# Minibinder variants against a bacterial PIN domain-containing protein

Target sequence: MKKTPRIPVVFFNASVILAGLSSAKGGSAKLLNFVRENRIKGIISDIILDEVERRAEKIGKTEEFAQKETLKIFKFILSPPSLEAVEKFSNIVSDQGDQHVLASAREAKSNYLVSLDKKHILSLKNKIRKFKICSPKELIEFLAEKAPLINP

Starting binder: NEEDDPFGDKKDQKLAEKIEHDVSADETEEEDLAKQEKRFYDRAAAFKRMVEETGDERYAMKVSPEELQTFLASQRFEYRKFMKALKAQ

Predicted complex (target, then binder):
């Protein structure tokens, strides 16, 4: 039995979604388009979705707009992770408020976790081996290097 | 430097930092939970409208005591961590 080539599984931090909804230009917006086009499998959790909604006003959008647009893009939405799963990251994360992101990215069996959070998420690049933590620019560059145009 | 940012990542970074900086001190835990509970039900209603508009049952959100408790626990866990970190200083 032969497996088909898999598209990359990417867990999205709320910062990237907010940035991509704020402007049609940039790496964040490009990654949202990759999800729309099924070039990557985008995954979020209900906590991430809630965060995007709560912060929509910071990018000049209503919560309803942000929810609708995000649900149009992301077909795979995880329930919040268990406290047990979150606590497994307690020794690695400097800010306990971000442990849910790591736990959900792990549950999703992600290849990548994409974020714009330099202080709390991107700073962990060298401490986590289960998935690759990267910025939108870095992810786009990785995808271009690893997947020369191969017919699906 | 704008030339060093062809994908707009620096603009995105500044936006992300600005949003994060605007995080204010939370209200009391009881007041915060009431807001979170209201948000849960408002979100459930919005999901129902989305299902009606698209016909896609994958957007249906379970409105059950278990789903509510899981959601509130995750939010409360983050708040409790913040309060712990504040007290340790």
């Amino acid at each position: 039995m032969k497996k088909t080539p898999r598209i990359p599984v990417v867990f999205f931090n709320a910062s990237v979604i907010l940035a991509g909804l704020s402007s049609a230009k940039g790496g964040s917006a490009k990654l949202l388009n990759f999800v729309r086009e099924n070039r990557i499998k985008g995954i979020i959790s209900d906590i991430i979705l809630d965060e995007v909604e709560r912060r929509a006003e910071k990018i000049g959008k209503t919560e309803e707009f942000a929810q609708k647009e995000t649900l149009k893009i992301f077909k795979f939405i995880l329930s919040p992770p268990s406290l047990e799963a979150v606590e497994k990251f307690s020794n690695i994360v400097s800010d306990q408020g971000d442990q849910h992101v790591l736990a959900s990215a792990r549950e999703a069996k992600s290849n990548y976790l994409v974020s714009l959070d330099k202080k709390h998420i991107l700073s962990l690049k060298n401490k986590i081996r289960k998935f690759k933590i990267c910025s939108p620019k870095e992810l786009i560059e990785f995808l271009a290097e690893k997947a020369p145009l191969i017919n699906p | 430097n704008e030339e060093d940012d062809p994908f707009g990542d620096k603009k995105d970074q500044k936006l992300a930092e600005k949003i994060e900086h605007d995080v204010s001190a939370d209200e009391t835990e009881e007041e915060d939970l009431a807001k979170q509970e209201k948000r849960f039900y408002d979100r459930a209603a919005a999901f129902k409208r989305m299902v009606e508009e698209t016909g896609d049952e994958r957007y249906a959100m379970k409105v059950s005591p278990e789903e509510l408790q899981t959601f509130l626990a995750s939010q409360r866990f983050e708040y409790r961590k913040f309060m712990k970190a504040l007290k340790a200083q």

All structures and effects on binding described here were computed, and none was tested experimentally.

## 1. D12E, D22E and K81R

Binder D12, in helix 1, touched target A19 and L116 and hydrogen-bonded to S28. Loop residue D22 grazed target K58, while K81 in helix 3 had no stable partner. Predicted binding was essentially unchanged, so the start remained the current lead. E12 added a hydrogen bond to the target S28 backbone and E22 rested against K58, without net benefit.

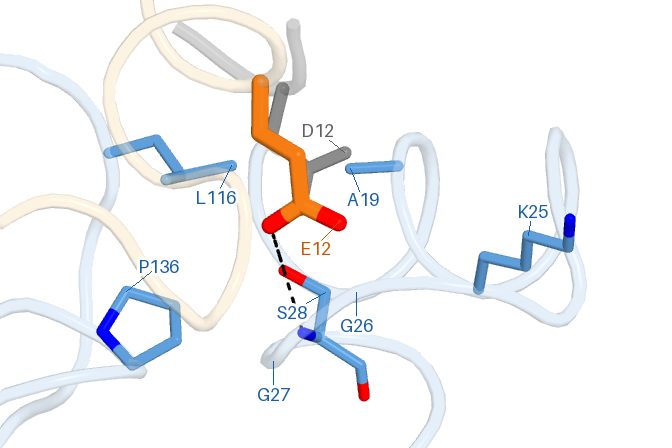
D12E near target A19, S28 and L116, with the old side chain gray, the new one orange and target residues blue. Each close-up shows one of several predicted models, with close polar atoms joined by dashes; the text goes by what most predictions agree on, which may be fewer bonds.

## 2. R49A

Binder R49, in helix 2, only brushed target E64. The variant came out level in the prediction and was set aside. A49 made no lasting contact, suggesting a dispensable side chain here.

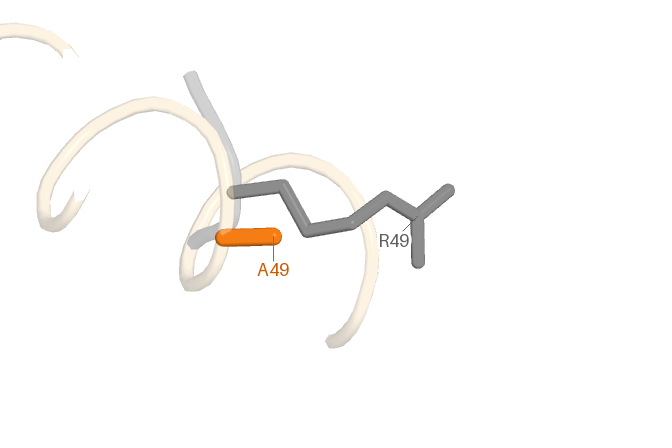
R49A, with the old binder overlaid on the new pose and no target residue close enough to show.

## 3. R39N

In helix 2, binder R39 formed salt bridges with target D50, E53 and E63, close to R54. The replacement was predicted to impair binding and was dropped. The variant could not be placed reliably, perhaps because short, neutral asparagine could not engage that acidic patch.

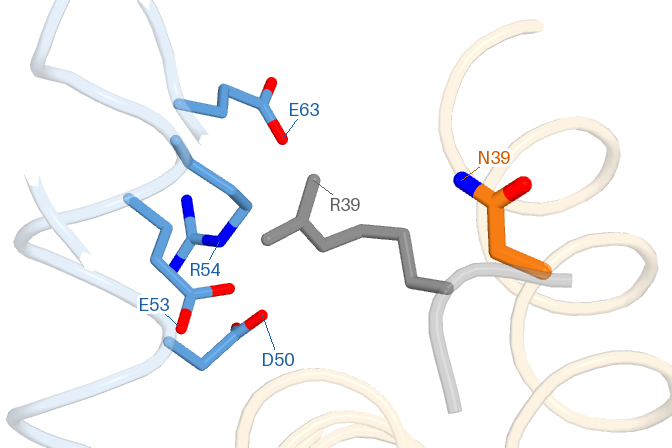
R39N overlaid on the earlier pose, beside target D50, E53, R54 and E63.

## 4. D9E and S74H

Binder D9, in helix 1, hydrogen-bonded to the target K137 backbone, and S74, in helix 3, touched target I47. The modelled interface improved greatly, and both replacements entered the current lead. E9 kept its bond, added one to target S135 and reached L116. H74 still met target I47, touched H100 and hydrogen-bonded to the P81 backbone. Longer reach probably helped, though neither replacement was tried alone.

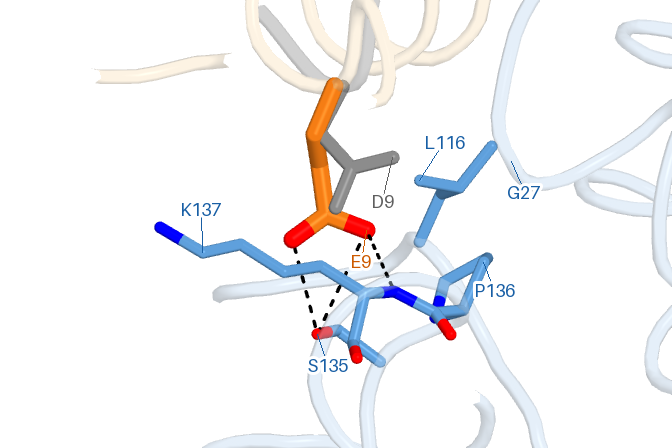
D9E beside target L116, S135 and K137.

## 5. F47R

Binder F47, in helix 2, lay against target L49 and L71. The prediction showed little change, and F47 stayed. In a shifted pose, R47 paired with target D46 and touched L71 and I77. Binder R43 and R39 lost salt bridges to D46 and E53, respectively, possibly cancelling the gain.

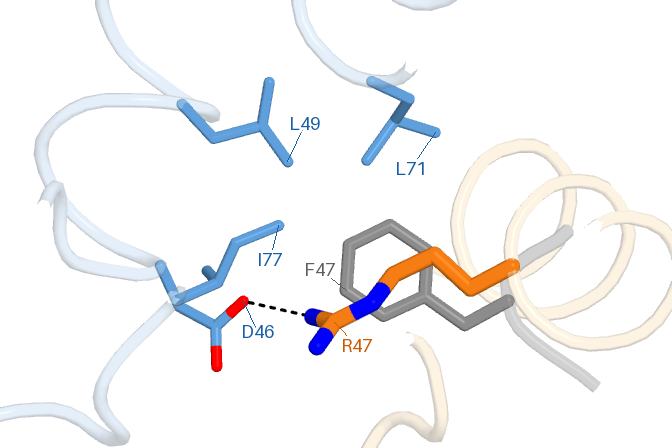
F47R among target D46, L49, L71 and I77.

## 6. D12E, Q36A and D42R

Binder D12 hydrogen-bonded to target S28. In helix 2, Q36 skimmed target D50 and R54, and D42 had no stable partner. The variant came out ahead in the prediction and became the current lead. E12 again bonded to the S28 backbone, A36 sat free, and R42 took over the salt bridge to target E63 from binder R39. Reversing the charge plausibly suited this acidic surface, but its share of the gain was unresolved.

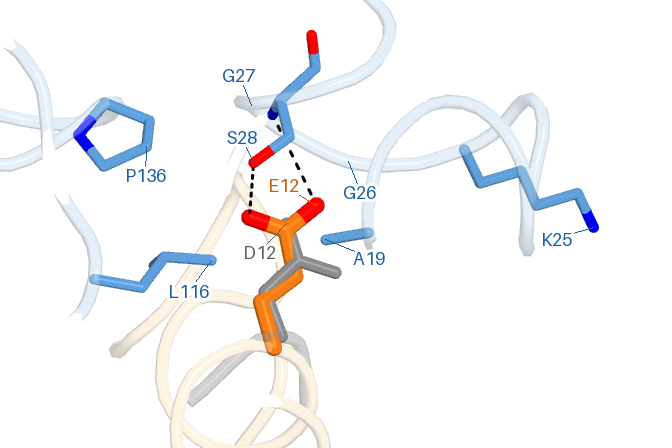
D12E beside target A19, S28 and L116.

## 7. E12M, R42V and E78V

Binder E12 hydrogen-bonded to target S28, while R42 and helix 3 residue E78 paired with target E63 and R54, respectively. The modelled interface deteriorated sharply, and the variant was discarded. No dependable binding arrangement emerged, plausibly because hydrophobic side chains could not supply those polar links.

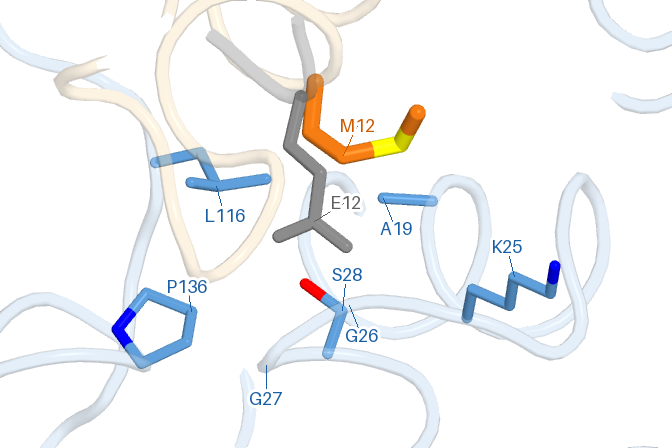
E12M near target A19, S28 and L116.

## 8. F47R

In the current lead, binder F47 contacted target L49, L71 and I77. This time the replacement was predicted to improve binding, and it was kept. R47 formed a salt bridge with target D46 while still lying against L71 and I77. Unlike in variant 5, binder R43 retained its own bridge to D46, which may explain the different result.

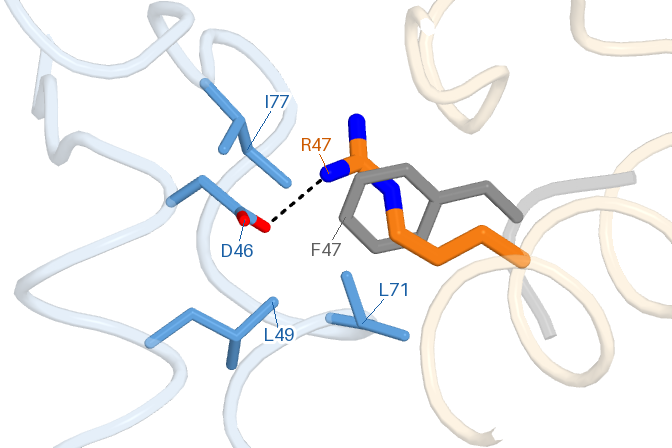
F47R beside target D46, L49, L71 and I77.

## 9. A36Q

Binder A36 had no persistent target contact. Restoring glutamine put the variant far behind in the prediction, so alanine stayed. Q36 also lacked a partner, but binder R43 lost target D46 and binder Y59 lost L71. The effect may have been indirect, since contacts at position 36 did not explain it.

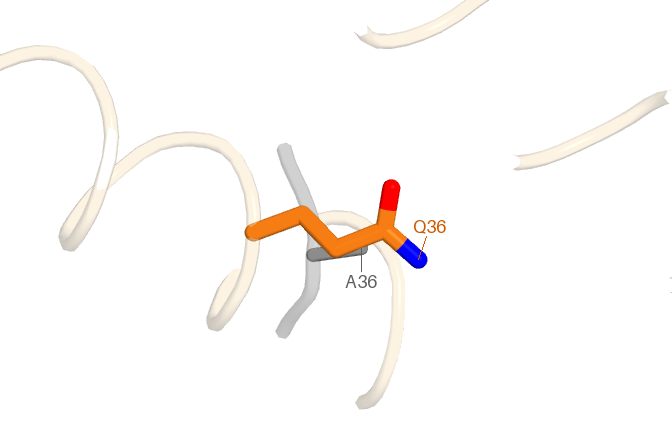
A36Q, with no target residue near enough to show.

## 10. E12Y, R58N and K84Y

Binder E12 bonded to target S28, loop residue R58 touched target K75 and F76, and K84 in helix 3 paired with target D95. The modelled interface deteriorated, leaving the current lead in place. Y12 lay against target S15, L18, A19 and L116, N58 kept its neighbours, and Y84 disengaged. Losing the S28 bonds and the D95 bridge probably outweighed the added packing.

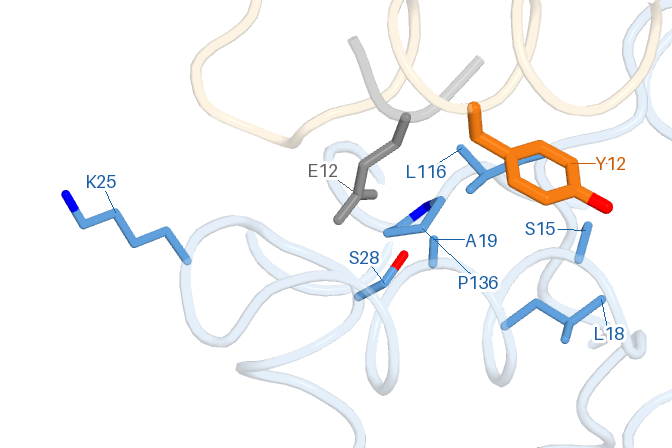
E12Y among target S15, L18, A19, S28 and L116.

## 11. R43L and H74G

Binder R43, in helix 2, formed salt bridges with target D46, D50 and E53, while H74 engaged target I47 and P81. Together the replacements were predicted to impair binding severely, and neither was kept. L43 touched only target L49, and G74 had no stable contact. Either the missing charge or the missing ring could have been responsible, and glycine may also have loosened helix 3.

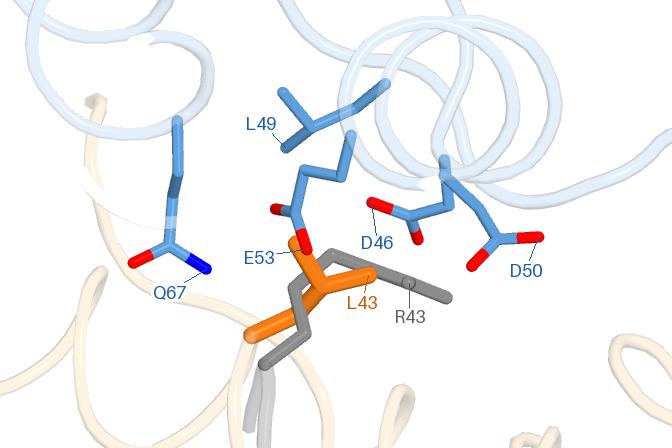
R43L near target D46, L49, D50 and E53.

## 12. R42E and A73L

Binder R42 paired with target E63, and A73 in helix 3 touched target L83. Predicted binding held about steady, and the current lead was retained. E42 lost the bridge, while L73 still met L83. The bridge may have been dispensable, or offset by binder D22 switching its salt bridges from target K58 to R54 and R55.

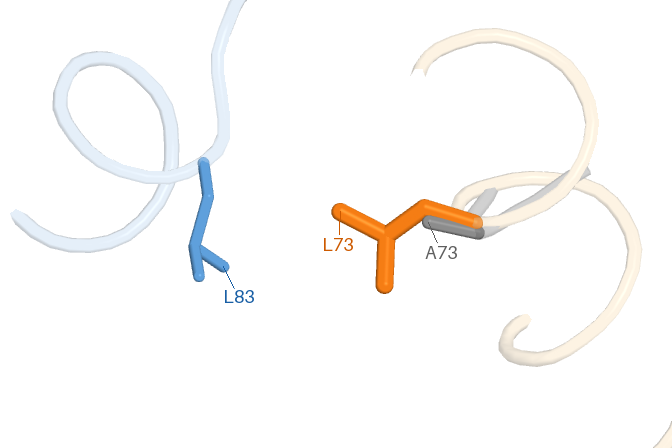
A73L beside target L83.

## 13. R39K, R43K and F71L

Binder R39 paired with target D50, and R43 with D46, D50 and E53. F71, in helix 3, rested on target D50 and P80. The variant fell far behind in the prediction and was dropped. K39 turned to target E63, K43 lost D46 and L49, and binder L71 exchanged D50 for I47. Lysine may have lacked the spread of arginine's charged group, although removing the aromatic ring could also have mattered.

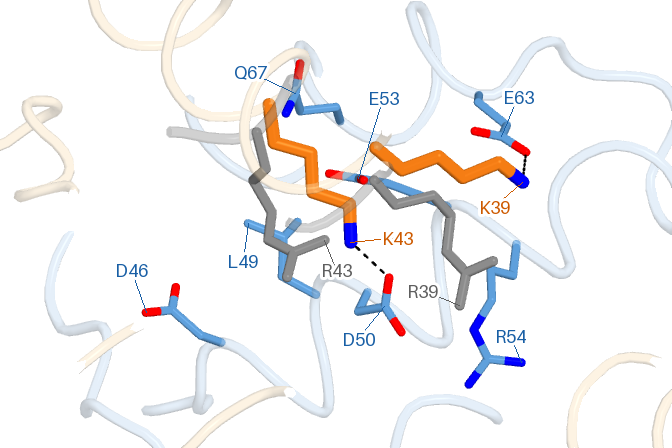
R43K and R39K near target D46, D50, E53 and E63.

## 14. D32F and F82Q

Binder D32, in helix 2, had no lasting partner, and F82, in helix 3, leaned on target R55. The modelled interface improved, and both replacements joined the current lead. F32 lay against target R54, while Q82 only grazed R54 and R55. Binder E20 and H21 gained backbone hydrogen bonds to target R55 and K58. An aromatic face suits arginine, but the benefit could equally have come from these neighbouring adjustments.

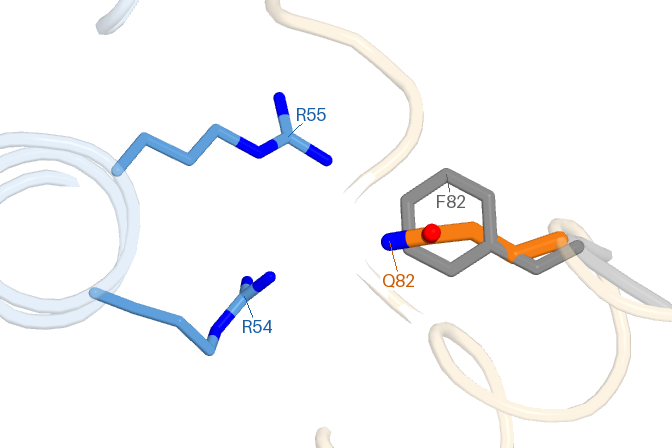
F82Q beside target R54 and R55.

## 15. E67F and F77N

In helix 3, binder E67 hydrogen-bonded to target S79, and F77 touched target L83 and Q96. The prediction barely moved, so neither replacement was adopted. F67 rested on S79 and N77 kept only Q96, suggesting some tolerance at these positions.

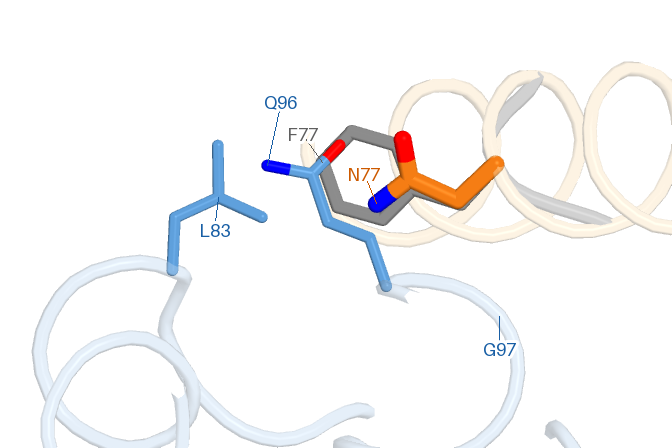
F77N near target L83, Q96 and G97.

## 16. K18N and Y59V

Binder K18, in helix 1, brushed target K58. Loop residue Y59 touched target L71 and K75 and hydrogen-bonded to the L71 backbone. The modelled interface was comparable, and the current lead stood. N18 and V59 made only glancing contacts, so the tyrosine's bond appeared nonessential.

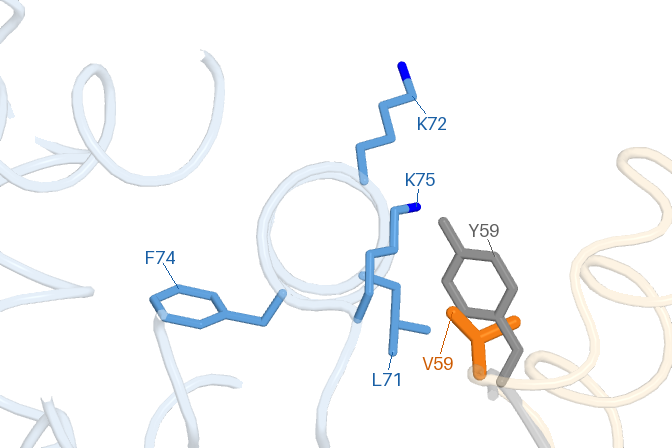
Y59V near target L71, F74 and K75.

## The final design and what the predictions favored

The best design carried D9E, D12E, D32F, Q36A, D42R, F47R, S74H and F82Q, and was predicted to bind far better than the start.

Final binder: NEEDDPFGEKKEQKLAEKIEHDVSADETEEEFLAKAEKRFYRRAAARKRMVEETGDERYAMKVSPEELQTFLAHQRFEYRKQMKALKAQ

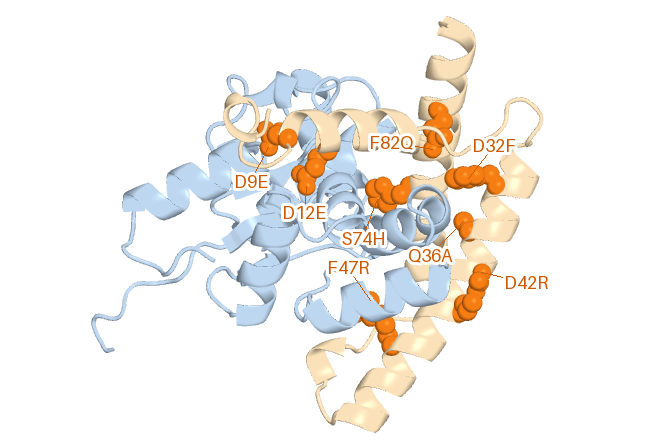
The final complex, with the target pale blue, the binder pale orange and side chains differing from the start as orange spheres.

The predictions favored arginines at binder positions 39, 43 and 47, facing the acidic patch of target D46, D50 and E53, although R47 helped only after other replacements. On the same helix, alanine was strongly preferred to glutamine at 36.

Support elsewhere came from combined replacements. These favored glutamates at binder 9 and 12 for hydrogen bonds to target S135, K137 and S28, histidine at 74 against target I47 and P81, and phenylalanine at 32 against target R54, together with glutamine at 82. Binder positions 18, 49, 59, 67, 73 and 77 tolerated the replacements tried.

The predictions argued against asparagine at binder 39, and against combinations that exchanged R39 and R43 for lysine or put hydrophobic or aromatic side chains in place of the polar contacts at 12 and 43.